# Reading a minibinder interface with a DUF1917 protein

The target, a DUF1917 domain-containing protein from Chloroflexota: MSDDHKPQPPNLDLIQMVQNARMLHDNDAIPSKVSSVYWIECKRQGDDPAPTARSGEFRVTTRVQDVDALWARIKAATESGELGYKAKVSTRPAADKQHPDARLICIRTYDADDSADLARIEAKLRDLGIDGELPYIRDSK

The starting design, a 73-residue minibinder: GVDIKKLLEEGNFEELEEVGREIGEKYSPKIKEIWLDAVEDFVYLFSTKQATPKLIKAYANILDYLIEEAKNQ

Co-folded model of the target and the binder:
């Protein structure tokens, strides 16, 4: 099938510039003190296996007064490979204004069917001080 | 069907993320991850008021390219 409006090859230099700027910003960002972005992200460093089609995430709800210390621990654990391949934290409340102090941390995992790996990641999250509900959301059904 | 440039201009990131998940389900988990990373980069630009017309076009182009790459695998 021929498509006469095929997209041009991407401008990889420009896109890499943005990615570098974002990662530089996020590396030093403190979730409760940053208002210019919606999310702060971190990634596993070193050898990083690719997620499968069955990837998903744990979701942690916390409060703005607690989020900085918790994020610092999750970031360090993510970067060292003790969790999954990346995580992010919100810097703003969810749109429903009922919980203005609420913040969300999403922790990516490699494969929702790898029950041993999910159990390992959950246990590490508990060691980092997460005591409440820890819902897990699959990307695909 | 999906007008990626319009979604970027409107800041409709939930729909952009859903497209990425559909790509992973139907075509390629690798391309899904590249797509979602690109969306997060653009969210950074949008939230910091740096989403110029040039950058919107660049991100629309890479996202359109990824759809074509996914279909060709």

The site spans the target's proline-rich loop at P7 to P10, the helix from L12 to H25, strands bearing K43, Y85 and K86, and loops around V37 and T52. The binder meets it mainly with helices 3 and 4.

All structures and binding outcomes here are computed predictions, and none is measured. Each variant is compared with the parent sequence, meaning the best design so far. Mutations are always in the binder, and target residues are marked as such.

## 1. Y59I

Q: In which direction does Y59I push predicted binding?

A: Sharply downward. Y59, on helix 4, rests against target I15 and V18, whereas the isoleucine variant cannot be placed with confidence. Isoleucine is hydrophobic too, but it probably lacks the reach and broad ring needed to cover this patch.

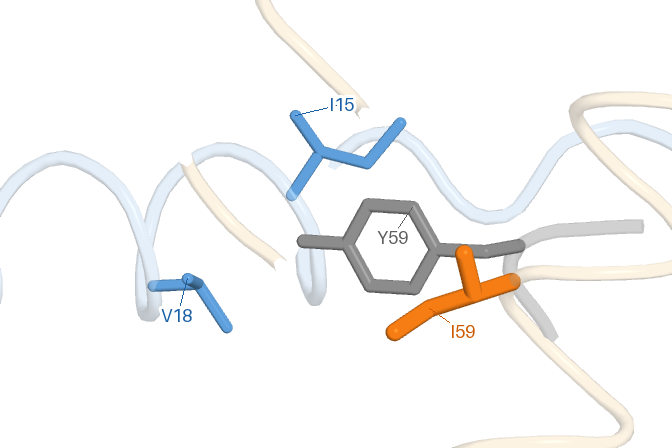
Y59I beside target I15 and V18, with the old side chain gray, the new one orange and target residues blue. The close-ups each come from a single predicted structure, whose polar contacts are dashed; the description keeps to bonds found in a majority of the models.

## 2. D37A

Q: How would you characterise the effect of D37A on modelled binding?

A: Very unfavourable. D37, on helix 3, forms salt bridges with target K43 and K86, despite lying near the like charge of target E41. Alanine holds no lasting contact. Binder R21 also leaves target D139, while K32 loses its hydrogen bond to target S55 and moves away from target R108. This charged patch may need a polar partner.

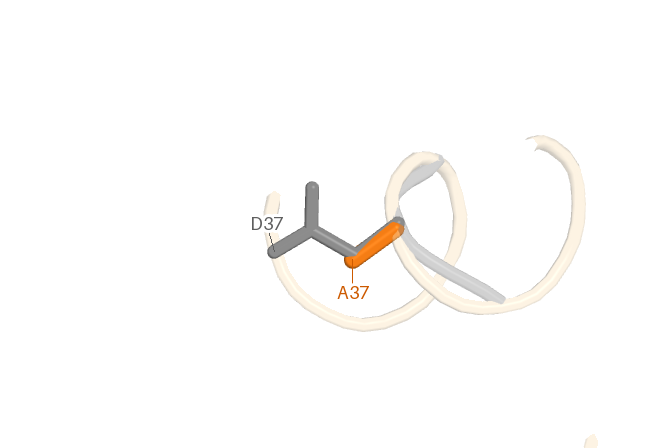
D37A, with the old binder laid onto the new pose and no target residue near enough to draw.

## 3. D41E

Q: Is the D41E variant predicted to bind worse than the parent sequence?

A: Yes, far worse. D41, on helix 3, lies against target Q19 and forms a salt bridge with target R22. With glutamate, no reliable binding arrangement emerges. The charge is unchanged, so the extra methylene group is the likely problem.

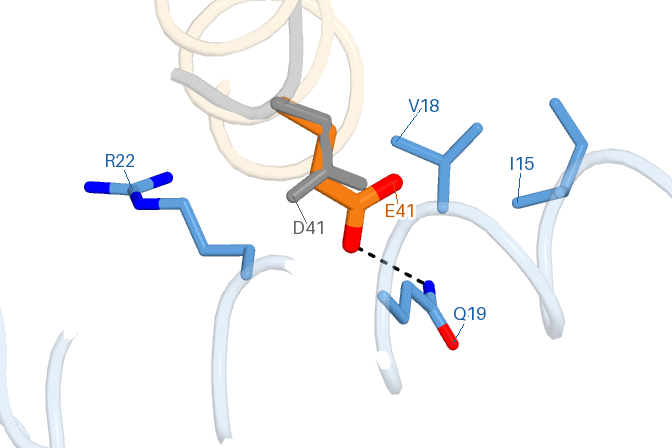
D41E with target I15, V18, Q19 and R22.

## 4. N61L

Q: Imagine the parent sequence with only N61L added. How would its predicted affinity compare?

A: It is lower. N61, on helix 4, touches target Q8 and hydrogen-bonds to the backbone of target Q8 and P9. Leucine keeps none of these contacts, and a greasy side chain is plausibly a poor neighbour for the loop's polar backbone.

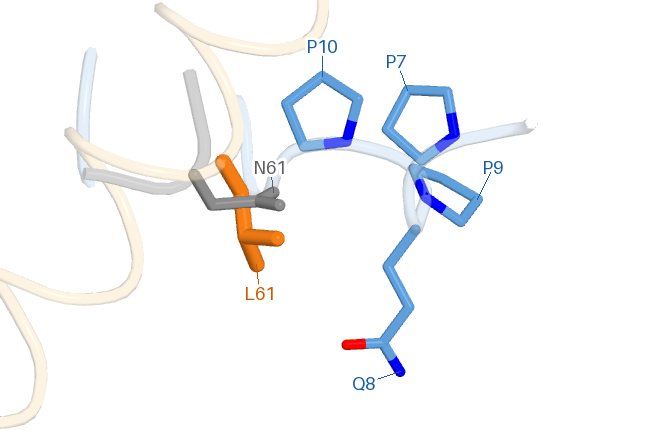
N61L beside target P7, Q8, P9 and P10.

## 5. D41F

Q: Which way does D41F move computed binding?

A: Steeply downward. The mutation removes the aspartate that meets target Q19 and pairs with target R22, and the binder's placement becomes uncertain. An uncharged ring cannot replace a salt bridge, and it may also crowd the target helix.

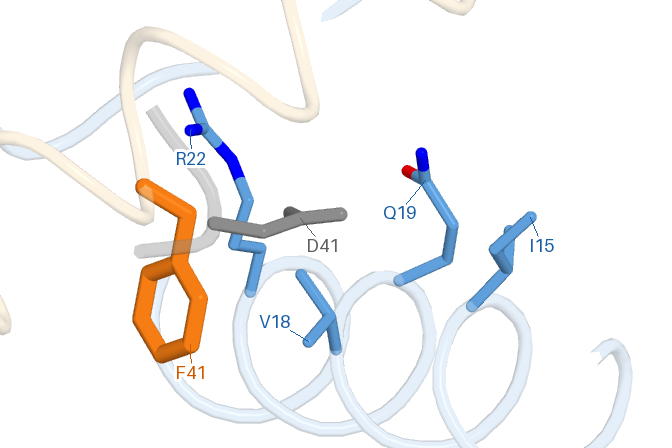
D41F with target I15, V18, Q19 and R22.

## 6. E40A

Q: What effect does E40A have on predicted binding?

A: A favourable one, and the variant becomes the parent sequence. E40, on helix 3, forms a salt bridge with target K88, while alanine only grazes target R22. Binder V43 also loses contact with target Y38, and Y59 with target I15. These losses do not explain the gain. Perhaps a small, helix-friendly residue fits more easily, or removing an acid near target E41 helps.

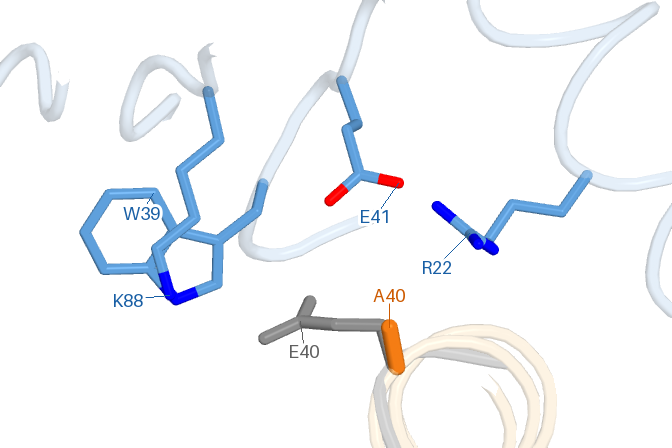
E40A among target R22, W39, E41 and K88.

## 7. S47E

Q: Is S47E expected to weaken binding relative to the parent sequence?

A: No, predicted binding improves, and S47E is carried forward with E40A. On helix 3, serine sits against target V37 and Y38. Glutamate keeps the first contact and hydrogen-bonds to the backbone of target Y38, so a longer side chain may engage this loop better.

Shifts elsewhere could contribute. Binder E33 gains a salt bridge with target K86 and escapes the like charge of target D139, and Y59 regains target I15. Meanwhile D41 loses contact with target V18, and Y44 with target V37.

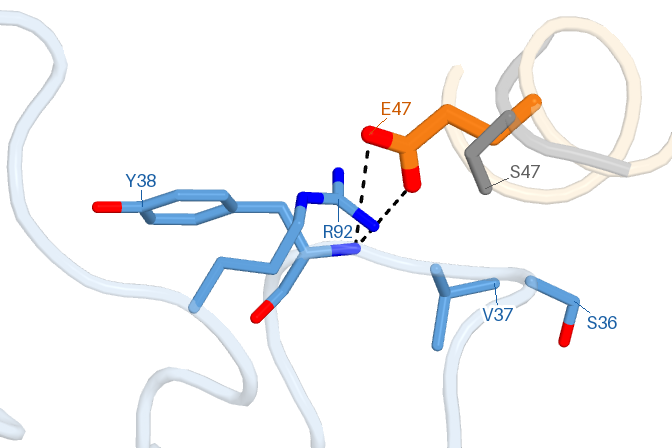
S47E with target S36, V37, Y38 and R92.

## 8. D41W

Q: Suppose a variant differs from the parent sequence only by D41W. How would its modelled affinity compare?

A: It is much lower. Aspartate's contacts with target Q19 and R22 give way to a complex that cannot be modelled confidently. Three larger residues, one of them acidic, now fare badly here, which suggests a tight space suited to a short side chain.

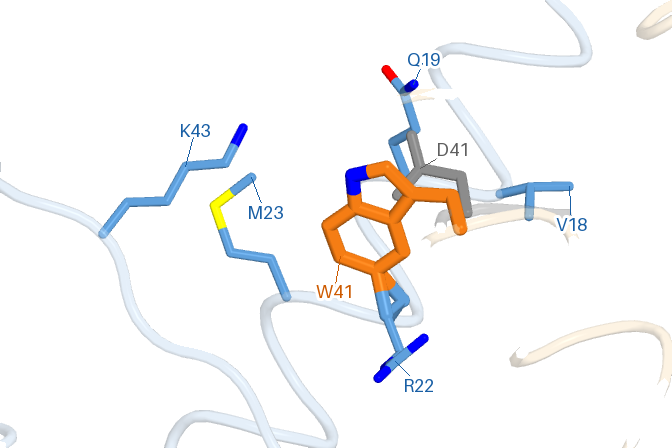
D41W with target V18, Q19, R22, M23 and K43.

## 9. D37S

Q: In which direction does D37S push predicted binding?

A: Nowhere much, and the parent sequence keeps D37. Serine gives up the salt bridges to target K43 and K86 and just brushes target Q19, while binder K32 loses its hydrogen bond to target S55. The bridges therefore seem dispensable here, perhaps because serine stays polar while avoiding repulsion from target E41. D37A has a different parent sequence, so the two are not a clean comparison.

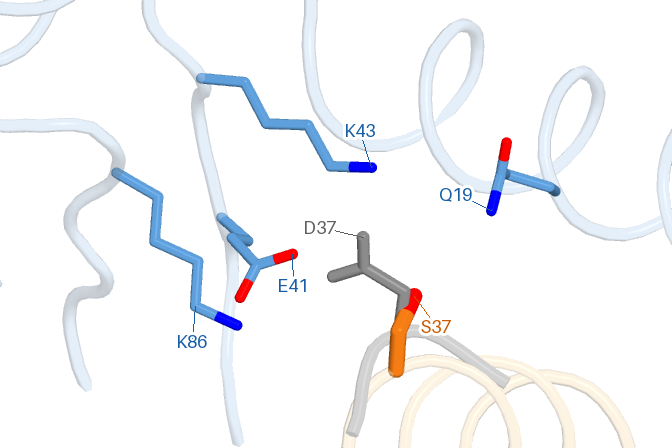
D37S with target Q19, E41, K43 and K86.

## 10. E68K

Q: How would you describe the effect of E68K on computed binding?

A: Neutral, and the mutation is not kept. On helix 4, glutamate and lysine alike make only glancing contact with target P7. With no charged partner engaged, the sign of the charge appears to matter little.

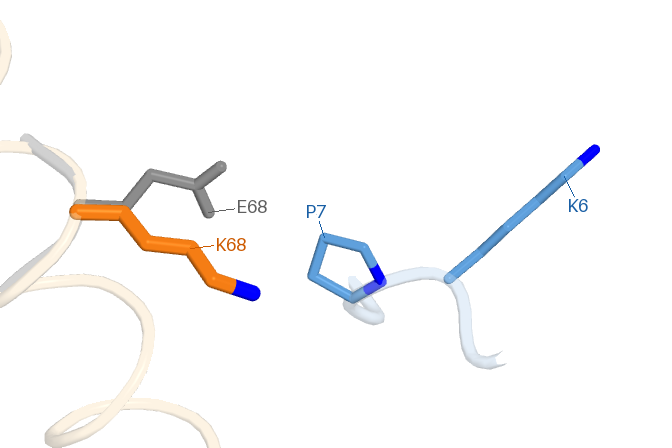
E68K near target K6 and P7.

## 11. R21H

Q: Is the R21H variant a worse predicted binder than the parent sequence?

A: No, they are comparable, and R21 stays. Both residues lean on target D139 from helix 2. Arginine makes no salt bridge there, which may be why the mostly neutral histidine can stand in.

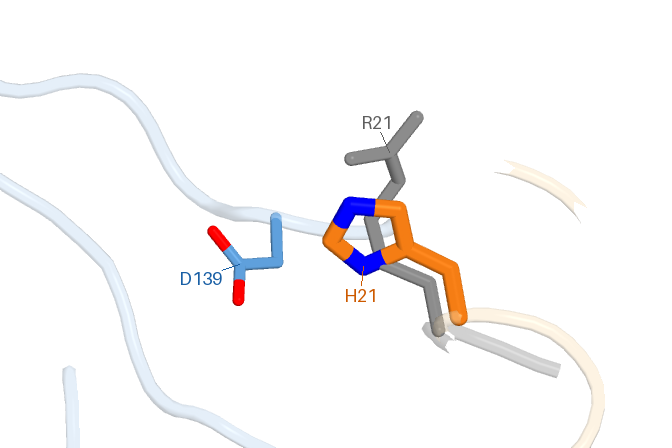
R21H next to target D139.

## 12. E47D+N61W

Q: Imagine adding E47D+N61W to the parent sequence. How would the expected affinity compare?

A: It is lower, and neither mutation is kept. D47 preserves glutamate's contact with target V37 and its hydrogen bond to the target Y38 backbone. W61 loses asparagine's hold on target Q8 and P9 without finding another. Binder Y44 regains target V37, but E33 loses its salt bridge with target K86. The result echoes N61L, although the cost cannot be assigned to either mutation alone.

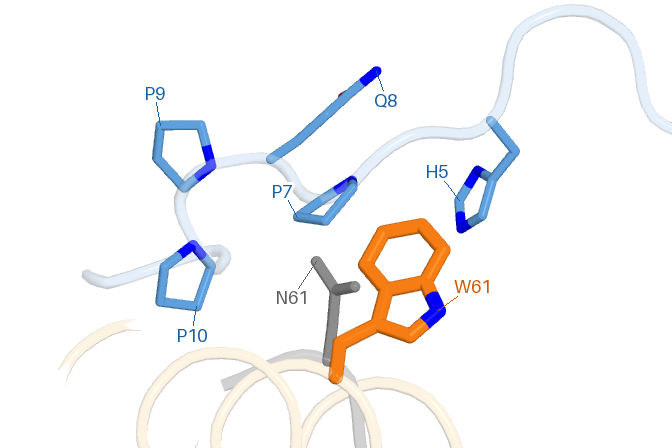
N61W beside target H5, P7, Q8, P9 and P10.

## 13. A40I

Q: Which way does A40I shift modelled binding?

A: Downward, so A40 remains. Alanine lightly touches target R22, and isoleucine adds only a faint contact with target E41. Since alanine outranks both glutamate and isoleucine, small size or a stronger tendency to form helices probably counts for more than hydrophobic bulk.

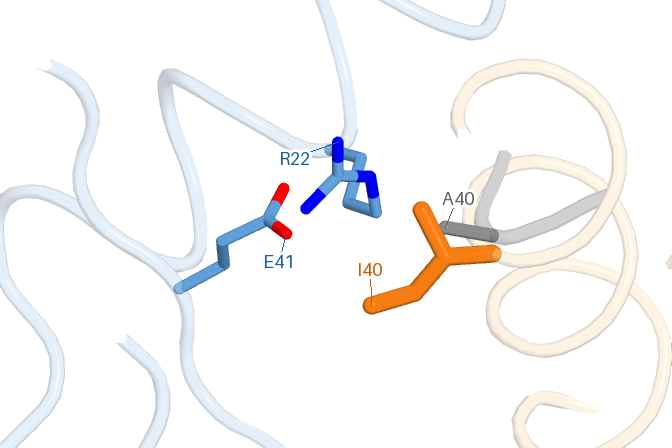
A40I with target R22 and E41.

## 14. K32R+I62Y

Q: How would you characterise the effect of K32R+I62Y on predicted binding?

A: Favourable, and both mutations join the parent sequence. K32, on helix 3, hydrogen-bonds to target S55 and pairs with target D139, but sits near the positive target R108. Arginine keeps the hydrogen bond, drops both charge interactions and adds a hydrogen bond to the target T52 backbone. On helix 4, Y62 covers target P10 and I15 as isoleucine does. Arginine's extra hydrogen-bond donors or tyrosine's broader surface could be responsible, and no variant separates them.

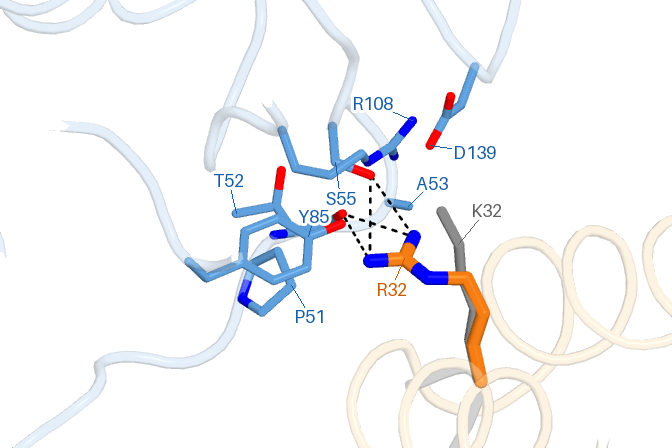
K32R among target P51, T52, A53, S55, Y85, R108 and D139.

## 15. E47R

Q: Is the E47R variant predicted to bind less well than the parent sequence?

A: No, about equally, and E47 is retained. Arginine loses the backbone hydrogen bond to target Y38 but lies along target V37 and Y38. Opposite charges doing similarly well suggests that reach matters more than charge at this loop.

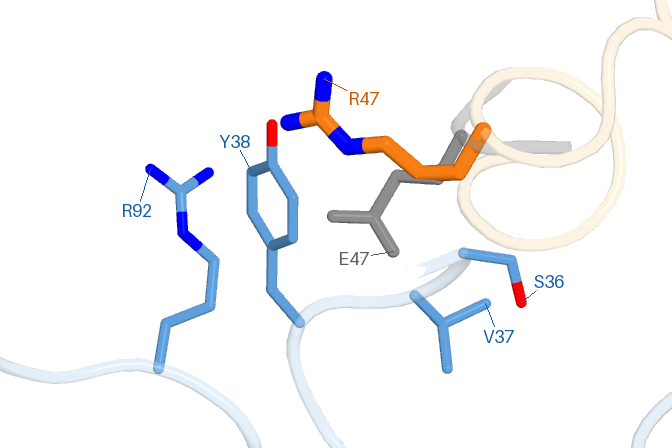
E47R with target S36, V37, Y38 and R92.

## 16. P29W+R32F

Q: Picture a variant that differs only by P29W+R32F. How would its computed affinity compare?

A: It is far lower, and the parent sequence stands. P29, on helix 3, nestles against target T52 and A53, whereas tryptophan reaches only the latter. F32 loses arginine's hydrogen bonds to target T52 and S55 and has no stable partner. Binder E33 also loses its packing against target P51 and Y85 and its salt bridge with target K86. The two rings may unseat this part of the helix, though their separate effects are unknown.

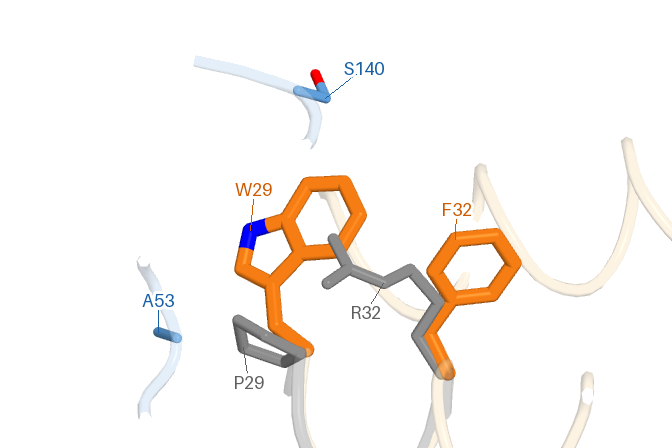
P29W+R32F near target A53 and S140, with the old binder laid onto the new pose.

## 17. R21H

Q: In which direction does R21H push predicted binding in the current parent sequence?

A: It stays about level, and R21 is again kept. Arginine now only skims target D139, while histidine sits more fully against it. This contact seems to contribute little in either background.

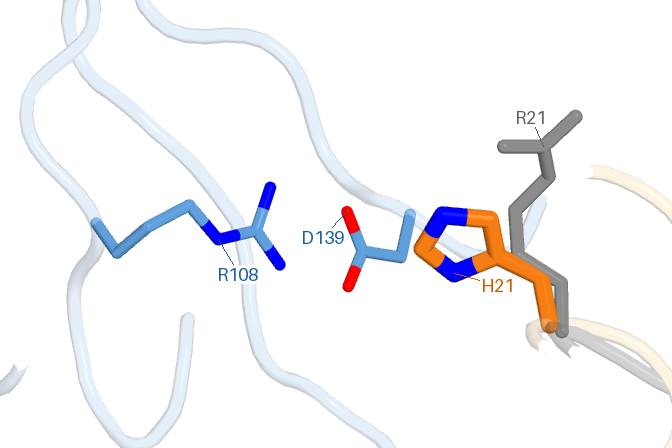
R21H with target R108 and D139.

## 18. N61E

Q: What effect does N61E have on modelled binding?

A: A neutral one, so N61 stays. Glutamate gives up the packing and backbone hydrogen bond at target Q8 and settles on no other partner. Binder D64 and Y65 lose target P7, but K54 gains target L14 and Y62 gains target L12, which may compensate. Set beside N61L, this suggests that polarity matters more than the particular hydrogen bond.

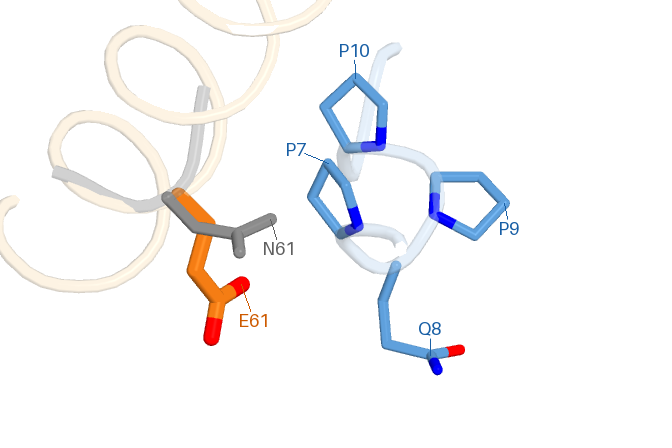
N61E beside target P7, Q8, P9 and P10.

## What this target wants from a binder

The best design carries K32R+E40A+S47E+I62Y. It has a confidently modelled interface and is predicted to bind far better than the start.

Its sequence: GVDIKKLLEEGNFEELEEVGREIGEKYSPKIREIWLDAVADFVYLFETKQATPKLIKAYANYLDYLIEEAKNQ

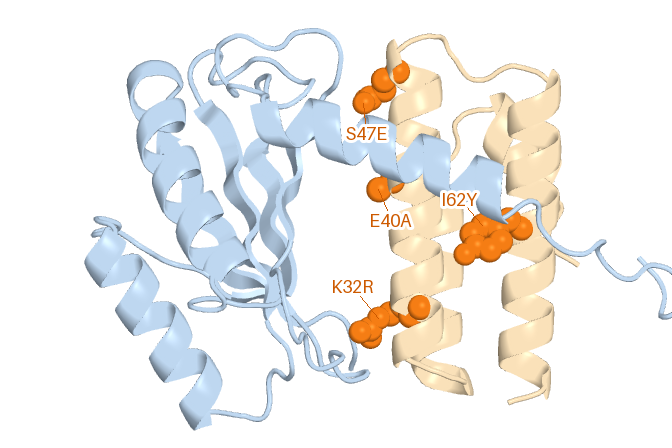
The whole final complex, with the target pale blue, the binder pale orange and side chains that differ from the start as orange spheres.

The predictions most clearly favour a short acid at binder position 41, facing target R22, and tyrosine at 59, covering target I15 and V18. Binder Y44, L45, L55 and Y65 extend the packing along the target helix and proline-rich loop, and E33 engages target Y85 and K86, though no variant tests these positions directly.

Around that core, the predictions favour alanine at 40, a long side chain of either charge at 47, and polar residues at 37 and 61. R32 and Y62 are favoured as a pair, while positions 21 and 68 tolerate the mutations tried. The predictions argue against enlarging D41, replacing Y59 with isoleucine, placing alanine at 37 or hydrophobic bulk at 40 or 61, and putting aromatic rings at 29 and 32 together.